Mutating an antibody Fv against an SRPBCC domain protein

The target is an SRPBCC domain-containing protein from an Acidimicrobiia bacterium, and the sequence used may be just one domain of it. The binder is an antibody Fv, with VH and VL each numbered sequentially along the chain.

Target sequence: MKVVDSPRGVARLVGDVSASPLEVYRYFTDPELLTTWWPEQASVDERADGLYEFAWPGQDVRLVGQFIVTDPGRRLVFTWSFTHEPLPPSTVDIGFEEAGGGTRLTIEHTHGDDPDERQGYVDGWKHFVERLRGVLSDD

Starting design: VH: EVQLQQSGPDLVKPGASVKISCKTSGYLFMFYYMHWVKQSHGKSLEWIGGINPEDGETSYNQKFKDKATMTVDKSSSTGYMELRSLTSEDSAVYYCTRGRYMFTRASAFLYWGQGTLVTVSS VL: DIQMTQTTSSLSASLGDRVTITCSASQGIDNRLNWYQQKPDGTVKLLIYYTSNLLSGVPSRFSGSGSGTDYSLTISNLEPEDIATYYCQQYDNLPLTFGGGTKLEIK

Backbone model:
């Protein structure tokens, strides 16, 4: 993932992954696929206004949110809140575009005004997308 | 709920070493830097250093580089700080803290342990 | 190293007063400044991050402002629970550094 220029309060990343847009989309929405690379447990109601929860029970951690846009293979927009953190919810906007037999993944994470919050999301998404690439290439 | 539980107070002799533990729960241990802060009696707070629990990478305040060693144990979600060659100037309360944001070396210290009193006396 | 200076080490004020605590940096820190409250029992809490952002659960009577080298913490309506020592801290460069603290006492 490369960091691209973005407005203040937005972390923006772009990168390519080696699966079709619909397949990559399912790795963000299907609990059985999510748990191969991201949370230990996942519950997903994939529809507008549907709720999701990712959990790490061993550390007593939950990430929760609500879907705003669910457009299979094209776009996923959802809210983001770790239940242990005193932060207002943020918003994640993920785009999926066909590119060279794979997918160009675009991630925009909207946050507060602290530039070091932005850097945290940049490093976090680099970390998680690298794990996703590993899972997709092991097939 | 986030908790940072530190080991109890230590009374030690000059020249000895002490190792303070900081057991954590309620957050993703590998994703946040752990920091250590010194406060001598009646004095301000001093940053000792920070450690990335994922890979053990450390950043030390140069003042403490030859005094303190920070380590982590991922399997128990516990950080450690060892102080060596103790003198009376090392008598202080020591805090572990967690940074506010994931993956960042520098930030606000959002969660604090209860502190560990170290007393160095002959 | 960036030195942080709180020139007032001790401050007395009456309940209901508006209190301002100042903090200055030896160079510009681009608003990368935090405020902490330390209670007499030693408990330390983050109040304000990135100059002016109030942490969730902190009373709205607390506010932060400033830019460049000059920053302040304001308590608009002093309450008994605000008896504490207040520290500023910069995170623009390593090493992370704190001000000397301002002990707030209520008359």
């Amino acid at each position: 993932m490369k960091v691209v220029d973005s407005p203040r309060g937005v972390a923006r990343l772009v990168g390519d992954v080696s699966a079709s847009p619909l397949e990559v989309y399912r790795y963000f929405t299907d609990p059985e696929l999510l748990t191969t690379w991201w949370p230990e447990q996942a519950s997903v109601d994939e529809r507008a206004d549907g709720l999701y929860e990712f959990a790490w029970p061993g550390q007593d951690v939950r990430l929760v949110g609500q879907f705003i846009v669910t457009d299979p293979g094209r776009r996923l927009v959802f809210t983001w809140s770790f239940t242990h953190e005193p932060l207002p919810p943020s918003t994640v906007d993920i785009g999926f575009e066909e590119a060279g037999g794979g997918t160009r993944l675009t991630i925009e994470h909207t946050h507060g005004d602290d530039p070091d919050e932005r850097q945290g999301y940049v490093d976090g998404w680099k970390h998680f997308v690298e794990r996703l690439r590993g899972v997709l290439s092991d097939d | 709920e986030v908790q940072l539980q530190q080991s109890g107070p230590d009374l030690v002799k000059p020249g000895a070493s002490v190792k303070i533990s900081c057991k954590t729960s309620g957050y993703l241990f590998m994703f946040y830097y752990m920091h250590w802060v010194k406060q001598s009696h009646g004095k301000s707070l001093e940053w000792i250093g920070g450690i990335n629990p994922e890979d053990g990478e450390t950043s030390y305040n140069q003042k403490f580089k030859d005094k303190a060693t920070m380590t982590v144990d991922k399997s128990s979600s516990t950080g450690y700080m060892e102080l060596r060659s103790l003198t009376s100037e090392d008598s202080a309360v020591y805090y572990c803290t967690r940074g506010r944001y994931m993956f960042t070396r520098a930030s606000a210290f959002l969660y604090w342990g209860q502190g560990t009193l170290v007393t160095v006396s002959s | 190293d960036i030195q942080m200076t709180q020139t007032t080490s001790s401050l007395s004020a009456s309940l209901g007063d508006r209190v301002t605590i100042t903090c200055s940096a030896s160079q510009g820190i681009d608003n990368r400044l935090n405020w902490y409250q330390q209670k007499p029992d030693g408990t330390v809490k983050l109040l304000i991050y990135y100059t002016s952002n109030l942490l969730s659960g902190v009373p709205s009577r607390f506010s932060g402002s400033g830019s460049g080298t000059d920053y302040s913490l304001t308590i608009s309506n002093l309450e008994p629970e605000d008896i504490a020592t207040y520290y500023c801290q910069q995170y623009d460069n390593l090493p992370l550094t704190f001000g000397g603290g301002t002990k707030l006492e209520i008359k």

The site on the target includes strand residues Trp56, Val61 and Phe82, with Gln59 in a nearby loop, and a loop running from His84 to Leu87. It also takes in an acidic stretch from Asp113 to Glu117, which leads into a helix bearing Gln119, Asp123, His127 and Phe128. All structures and binding changes here are computed predictions, not measurements. Each trial is compared with the working design, the best one so far.

Trial 1 puts phenylalanine in place of VH Leu28, which rests against the target's Trp56, Val61 and Phe82. The prediction is that binding does not change, and the leucine stays. The ring keeps those neighbors and also reaches Gln59, suggesting that this hydrophobic patch accepts extra bulk without rewarding it.

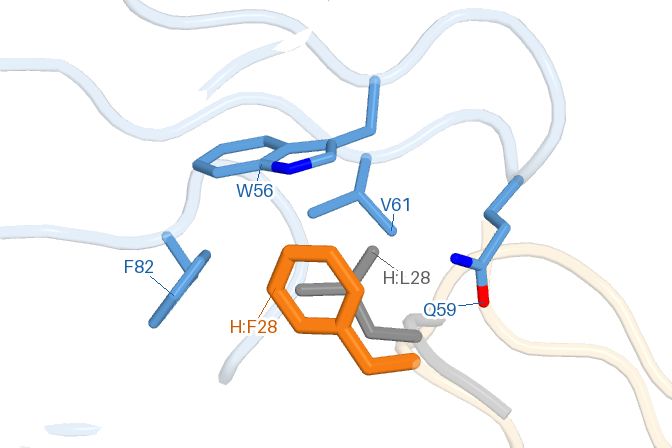
Phenylalanine in place of VH Leu28 beside target Trp56, Gln59, Val61 and Phe82, with the old side chain gray, the new one orange and target residues blue. Each close-up shows one of several predicted models, with close polar atoms joined by dashes; the text goes by what most predictions agree on, which may be fewer bonds.

Trial 2 combines serine in place of VH Tyr27, proline in place of VH Tyr32 and arginine in place of VL Tyr91. Tyr27 grazes the target's Gln59 and Val61, Tyr32 grazes Glu85, and Tyr91 hydrogen-bonds to Asp114 and lies against Asp116. Predicted binding is far weaker than for the working design, so all are dropped. The variant cannot be placed reliably on the target. Proline may distort the first VH loop, but no single mutation can be blamed.

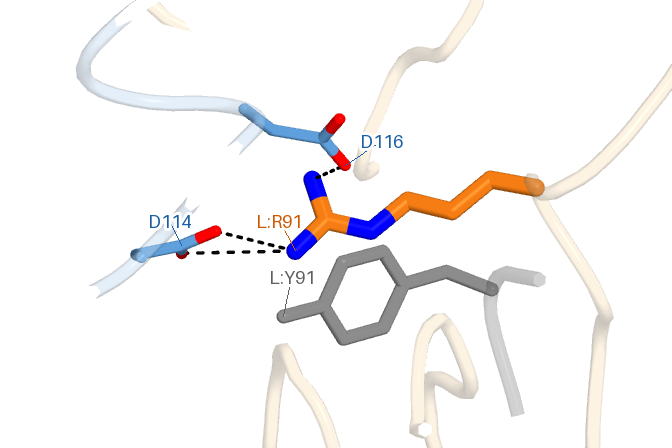
Arginine in place of VL Tyr91, with target Asp114 and Asp116.

Trial 3 puts aspartate in place of VH Glu57 and glycine in place of VH Ala108, neither of which touches the target consistently. The binder shows a gain in predicted affinity and becomes the working design. The new residues make no lasting contact either, so contacts do not explain the gain, and the pair shares the credit.

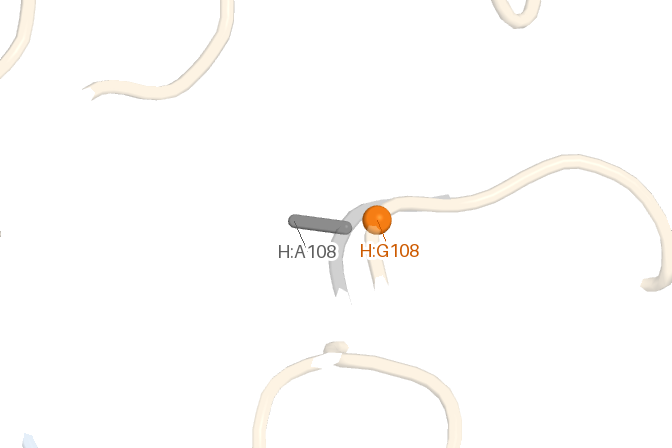
Glycine in place of VH Ala108, with no target residue close enough to draw.

Trial 4 puts leucine in place of VH Arg100, which leans on the target's Leu87. This binder is expected to bind about as strongly as the working design and is not kept. The leucine sits against Asp116. VH Phe31 and Met102 gain packing, while VH Tyr101 loses its contacts with Asp114 and Asp116, so gains and losses may cancel.

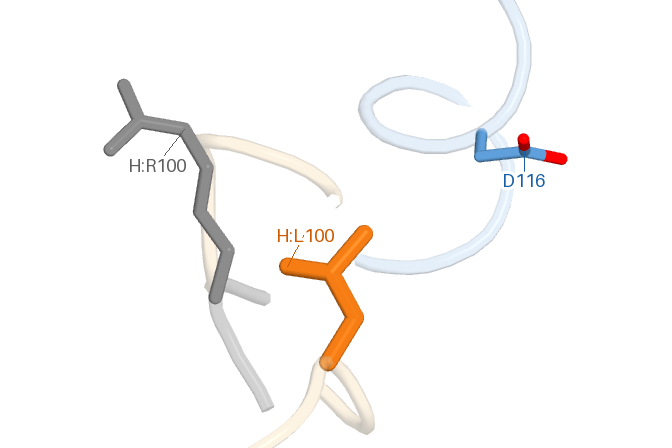
Leucine in place of VH Arg100 near target Asp116, with the old binder laid onto the new pose.

Trial 5 puts glycine in place of VH Glu54, which lies against the target's His127. The prediction is stronger binding, and the glycine joins the working design. It makes no regular contact with the target. Shedding a negative charge near an acidic surface might help, or the loop may relax, but the contacts do not settle it.

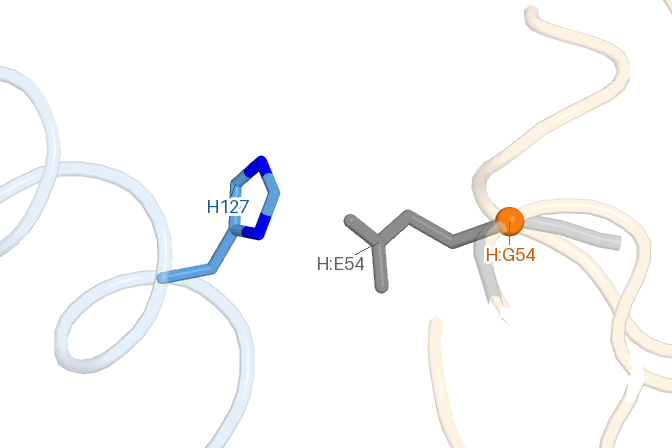
Glycine in place of VH Glu54, with target His127.

Trial 6 puts valine in place of VH Leu110, which sits on the target's Pro86. Modelled binding is weaker, so the leucine remains. Valine still meets Pro86, and VH Arg100 gains a hydrogen bond to that residue's backbone. The shorter side chain probably covers the proline ring less well.

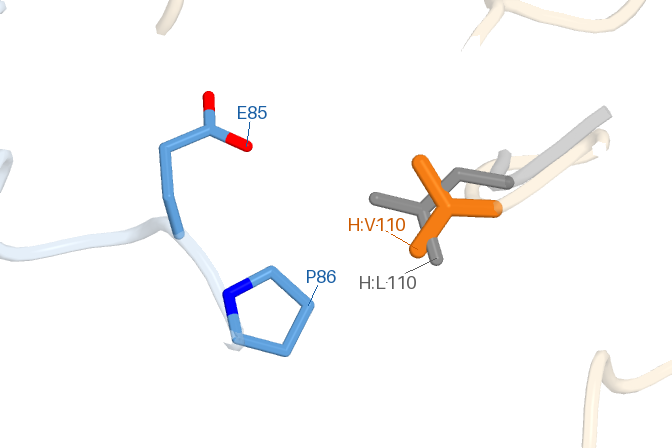
Valine in place of VH Leu110, with target Glu85 and Pro86.

Trial 7 puts histidine in place of VH Tyr101, which hydrogen-bonds to the target's Asp114 and fits against it, Leu87, Asp116 and Glu117. The variant loses predicted affinity and is set aside. Histidine touches only Glu117 and Tyr121, and new salt bridges from VH Arg100 to Asp114 and Glu117 do not compensate. The smaller ring seems unable to span the same surface.

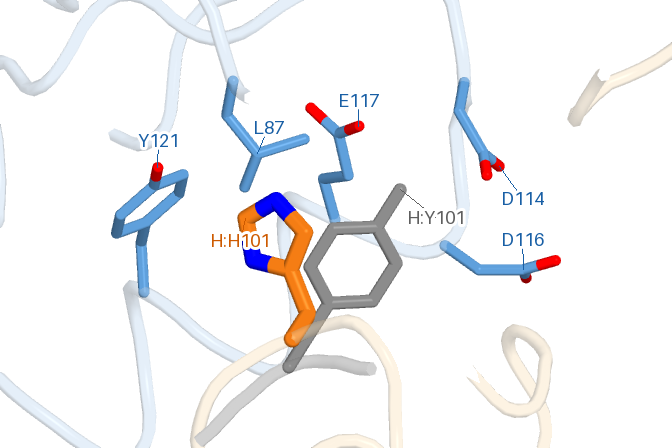
Histidine in place of VH Tyr101, with target Leu87, Asp114, Asp116, Glu117 and Tyr121.

Trial 8 changes VH with leucine in place of Phe29, proline in place of Tyr32 and isoleucine in place of Ala106. The backbone of Phe29 hydrogen-bonds to the target's Gln59, Tyr32 brushes His84 and Glu85, and Ala106 brushes Asp116. This binder is predicted to bind much more weakly and is discarded. No trustworthy complex emerges. Proline at VH 32 also appears in trial 2, which makes it a suspect, though neither trial isolates it.

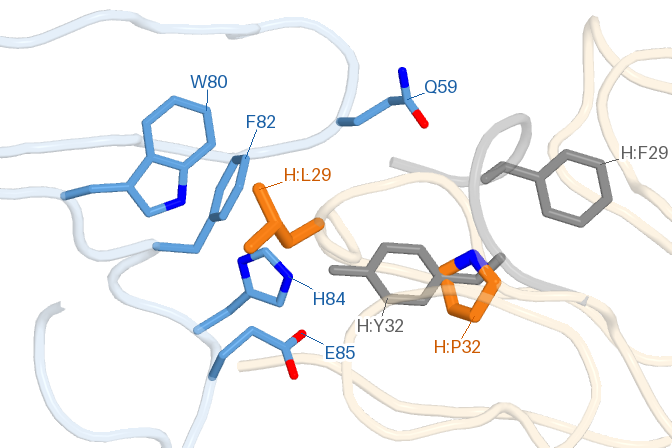
Leucine in place of VH Phe29 and proline in place of VH Tyr32, laid onto the earlier design's pose near target Gln59, Phe82, His84 and Glu85.

Trial 9 again puts leucine in place of VH Arg100, which now only skims the target's Glu85, Pro86 and Leu87. Predicted binding is essentially unchanged, and the arginine stays. This time leucine settles against Leu87, and VL Arg32 exchanges packing on Pro115 for a salt bridge to Asp116. The charge at VH 100 appears dispensable.

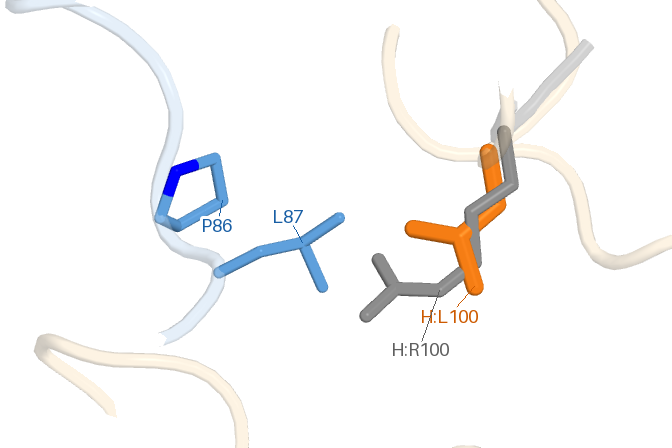
Leucine in place of VH Arg100, with target Pro86 and Leu87.

Trial 10 puts arginine in place of VH Tyr27, which lightly touches the target's Gln59, Val61 and His84. Computed binding is weaker than for the working design, which stands. The arginine forms a salt bridge with Asp60, but the binder shifts. VH Gly26 loses its backbone hydrogen bond to Gln59, and VH Leu28 leaves Trp56 and Phe82. The new charge pair likely costs more in fit than it returns.

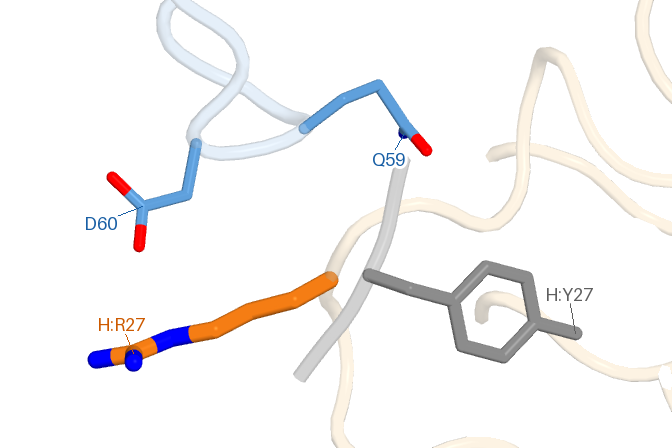
Arginine in place of VH Tyr27 near target Gln59 and Asp60, with the old binder laid onto the new pose.

Trial 11 puts glutamine in place of VH Tyr33, which has no stable target contact, and phenylalanine in place of VH Tyr101, the partner of the target's Leu87, Asp114, Asp116 and Glu117. Predicted affinity falls, and neither is kept. The binder moves, leaving Phe101 just grazing Gly120 and Asp123, while Gln33 stays out of contact. Losing the hydroxyl that bonds to Asp114 may matter, but Gln33 could contribute, and trial 4 loses that bond at no net cost.

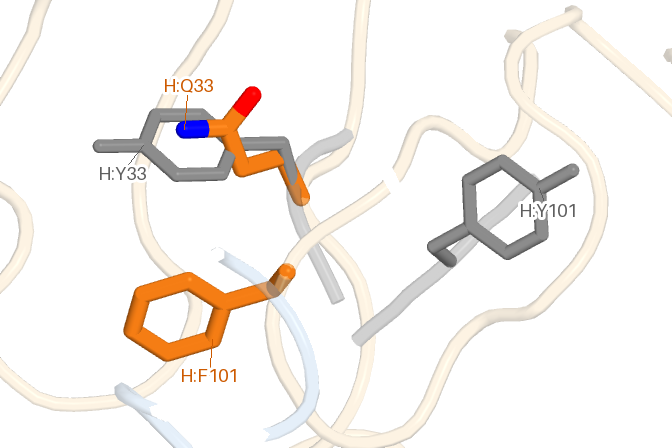
Phenylalanine in place of VH Tyr101 and glutamine in place of VH Tyr33, with the old binder laid onto the new pose and no target residue close enough to draw.

Trial 12 combines lysine in place of VH Arg100, arginine in place of VH Ser107 and phenylalanine in place of VL Ser56. Arg100 skims the target's Glu85 to Leu87, Ser107 just reaches Asp116, and Ser56 rests on Pro86. This binder is expected to bind far more weakly and is dropped. Its position on the target is too uncertain to read contacts. Large side chains replacing both serines may crowd the interface.

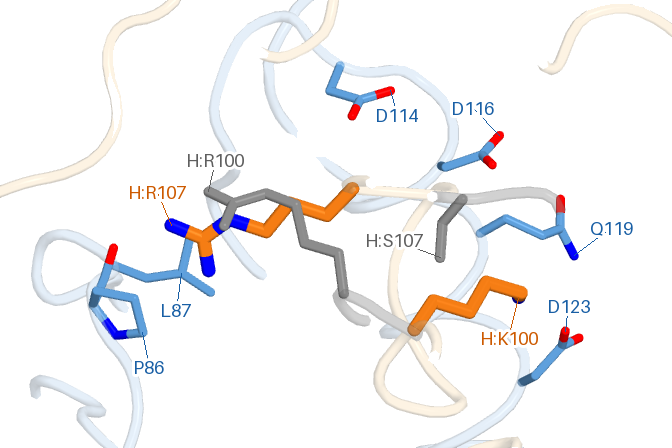
Arginine in place of VH Ser107 and lysine in place of VH Arg100, laid onto the earlier design's pose near target Pro86, Leu87, Asp114, Asp116, Gln119 and Asp123.

Trial 13 combines leucine in place of VH Phe103, lysine in place of VL Arg32 and phenylalanine in place of VL Tyr50. Phe103 lies along the target's Asp123, Gly124 and His127, Arg32 meets Pro115, and Tyr50 covers Asp113 to Pro115. The prediction is a large loss of binding, so none carries forward. Phe50 keeps the same neighbors and Lys32 forms a salt bridge with Asp116, but Leu103 retains only Asp123. Reduced coverage of the helix is a plausible cause, though unproven.

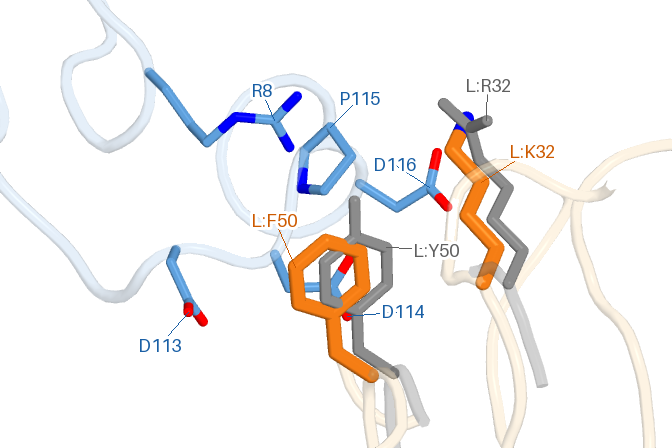
Phenylalanine in place of VL Tyr50 and lysine in place of VL Arg32, with target Arg8 and Asp113 to Asp116.

Trial 14 changes VH with proline in place of Gly99, leucine in place of Arg100 and valine in place of Thr104. Gly99 has no persistent target contact, Arg100 skims Glu85 to Leu87, and Thr104 meets Gln119. Predicted binding is stronger, and this becomes the working design. Val104 touches both Asp116 and Gln119, Leu100 grazes Leu87, and VL Arg32 pairs with Asp116, although VL Tyr91 loses its hydrogen bond to Asp114. Pro99 makes no regular contact but may stiffen the loop. Since Leu100 alone is neutral, the gain probably needs Pro99, Val104 or the combination.

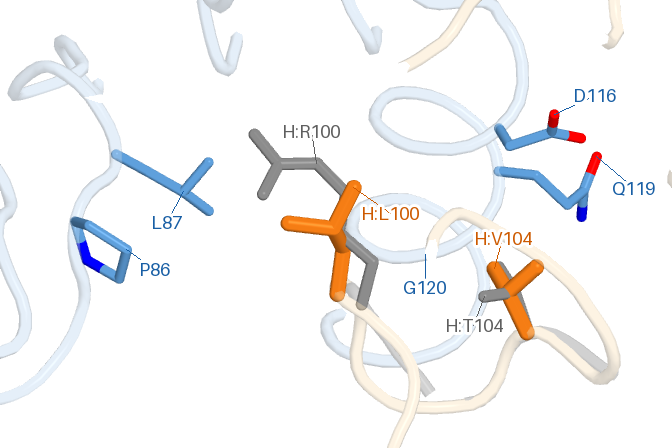
Valine in place of VH Thr104 and leucine in place of VH Arg100, with target Pro86, Leu87, Asp116, Gln119 and Gly120.

That design is the best overall, with a confidently modelled interface and far stronger predicted binding than the start. It carries Gly54, Asp57, Pro99, Leu100, Val104 and Gly108 in VH, and VL is unchanged.

Final design: VH: EVQLQQSGPDLVKPGASVKISCKTSGYLFMFYYMHWVKQSHGKSLEWIGGINPGDGDTSYNQKFKDKATMTVDKSSSTGYMELRSLTSEDSAVYYCTRPLYMFVRASGFLYWGQGTLVTVSS VL: DIQMTQTTSSLSASLGDRVTITCSASQGIDNRLNWYQQKPDGTVKLLIYYTSNLLSGVPSRFSGSGSGTDYSLTISNLEPEDIATYYCQQYDNLPLTFGGGTKLEIK

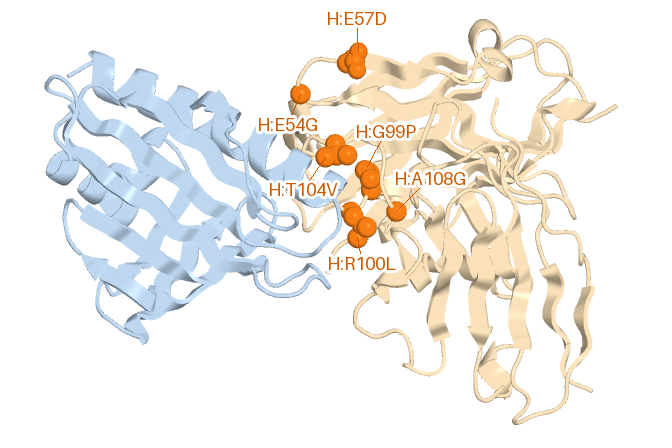
The whole final complex, with the target pale blue, the binder pale orange and side chains that differ from the start as orange spheres.

For this target, the predictions favor a hydrophobic residue at VH 28 against Trp56 and Val61, with the neighboring backbone bonded to Gln59. They favor leucine over valine at VH 110 on Pro86, and tyrosine at VH 101 between Leu87 and the acidic stretch. The best model also lays VH Phe31 and Phe103 on the helix around His127 and VL Tyr50 on Asp114 and Pro115, and pairs VH Arg98 with Glu85 and VL Arg32 with Asp116, though none of these is tested alone. Glycine is preferred to glutamate at VH 54, while VH 100 takes either arginine or leucine. The predictions argue against shrinking the side chains at VH 101 and 110, against a salt bridge that displaces good packing and, less certainly, against proline at VH 32, a smaller residue at VH 103 or bulk at VH 107 and VL 56.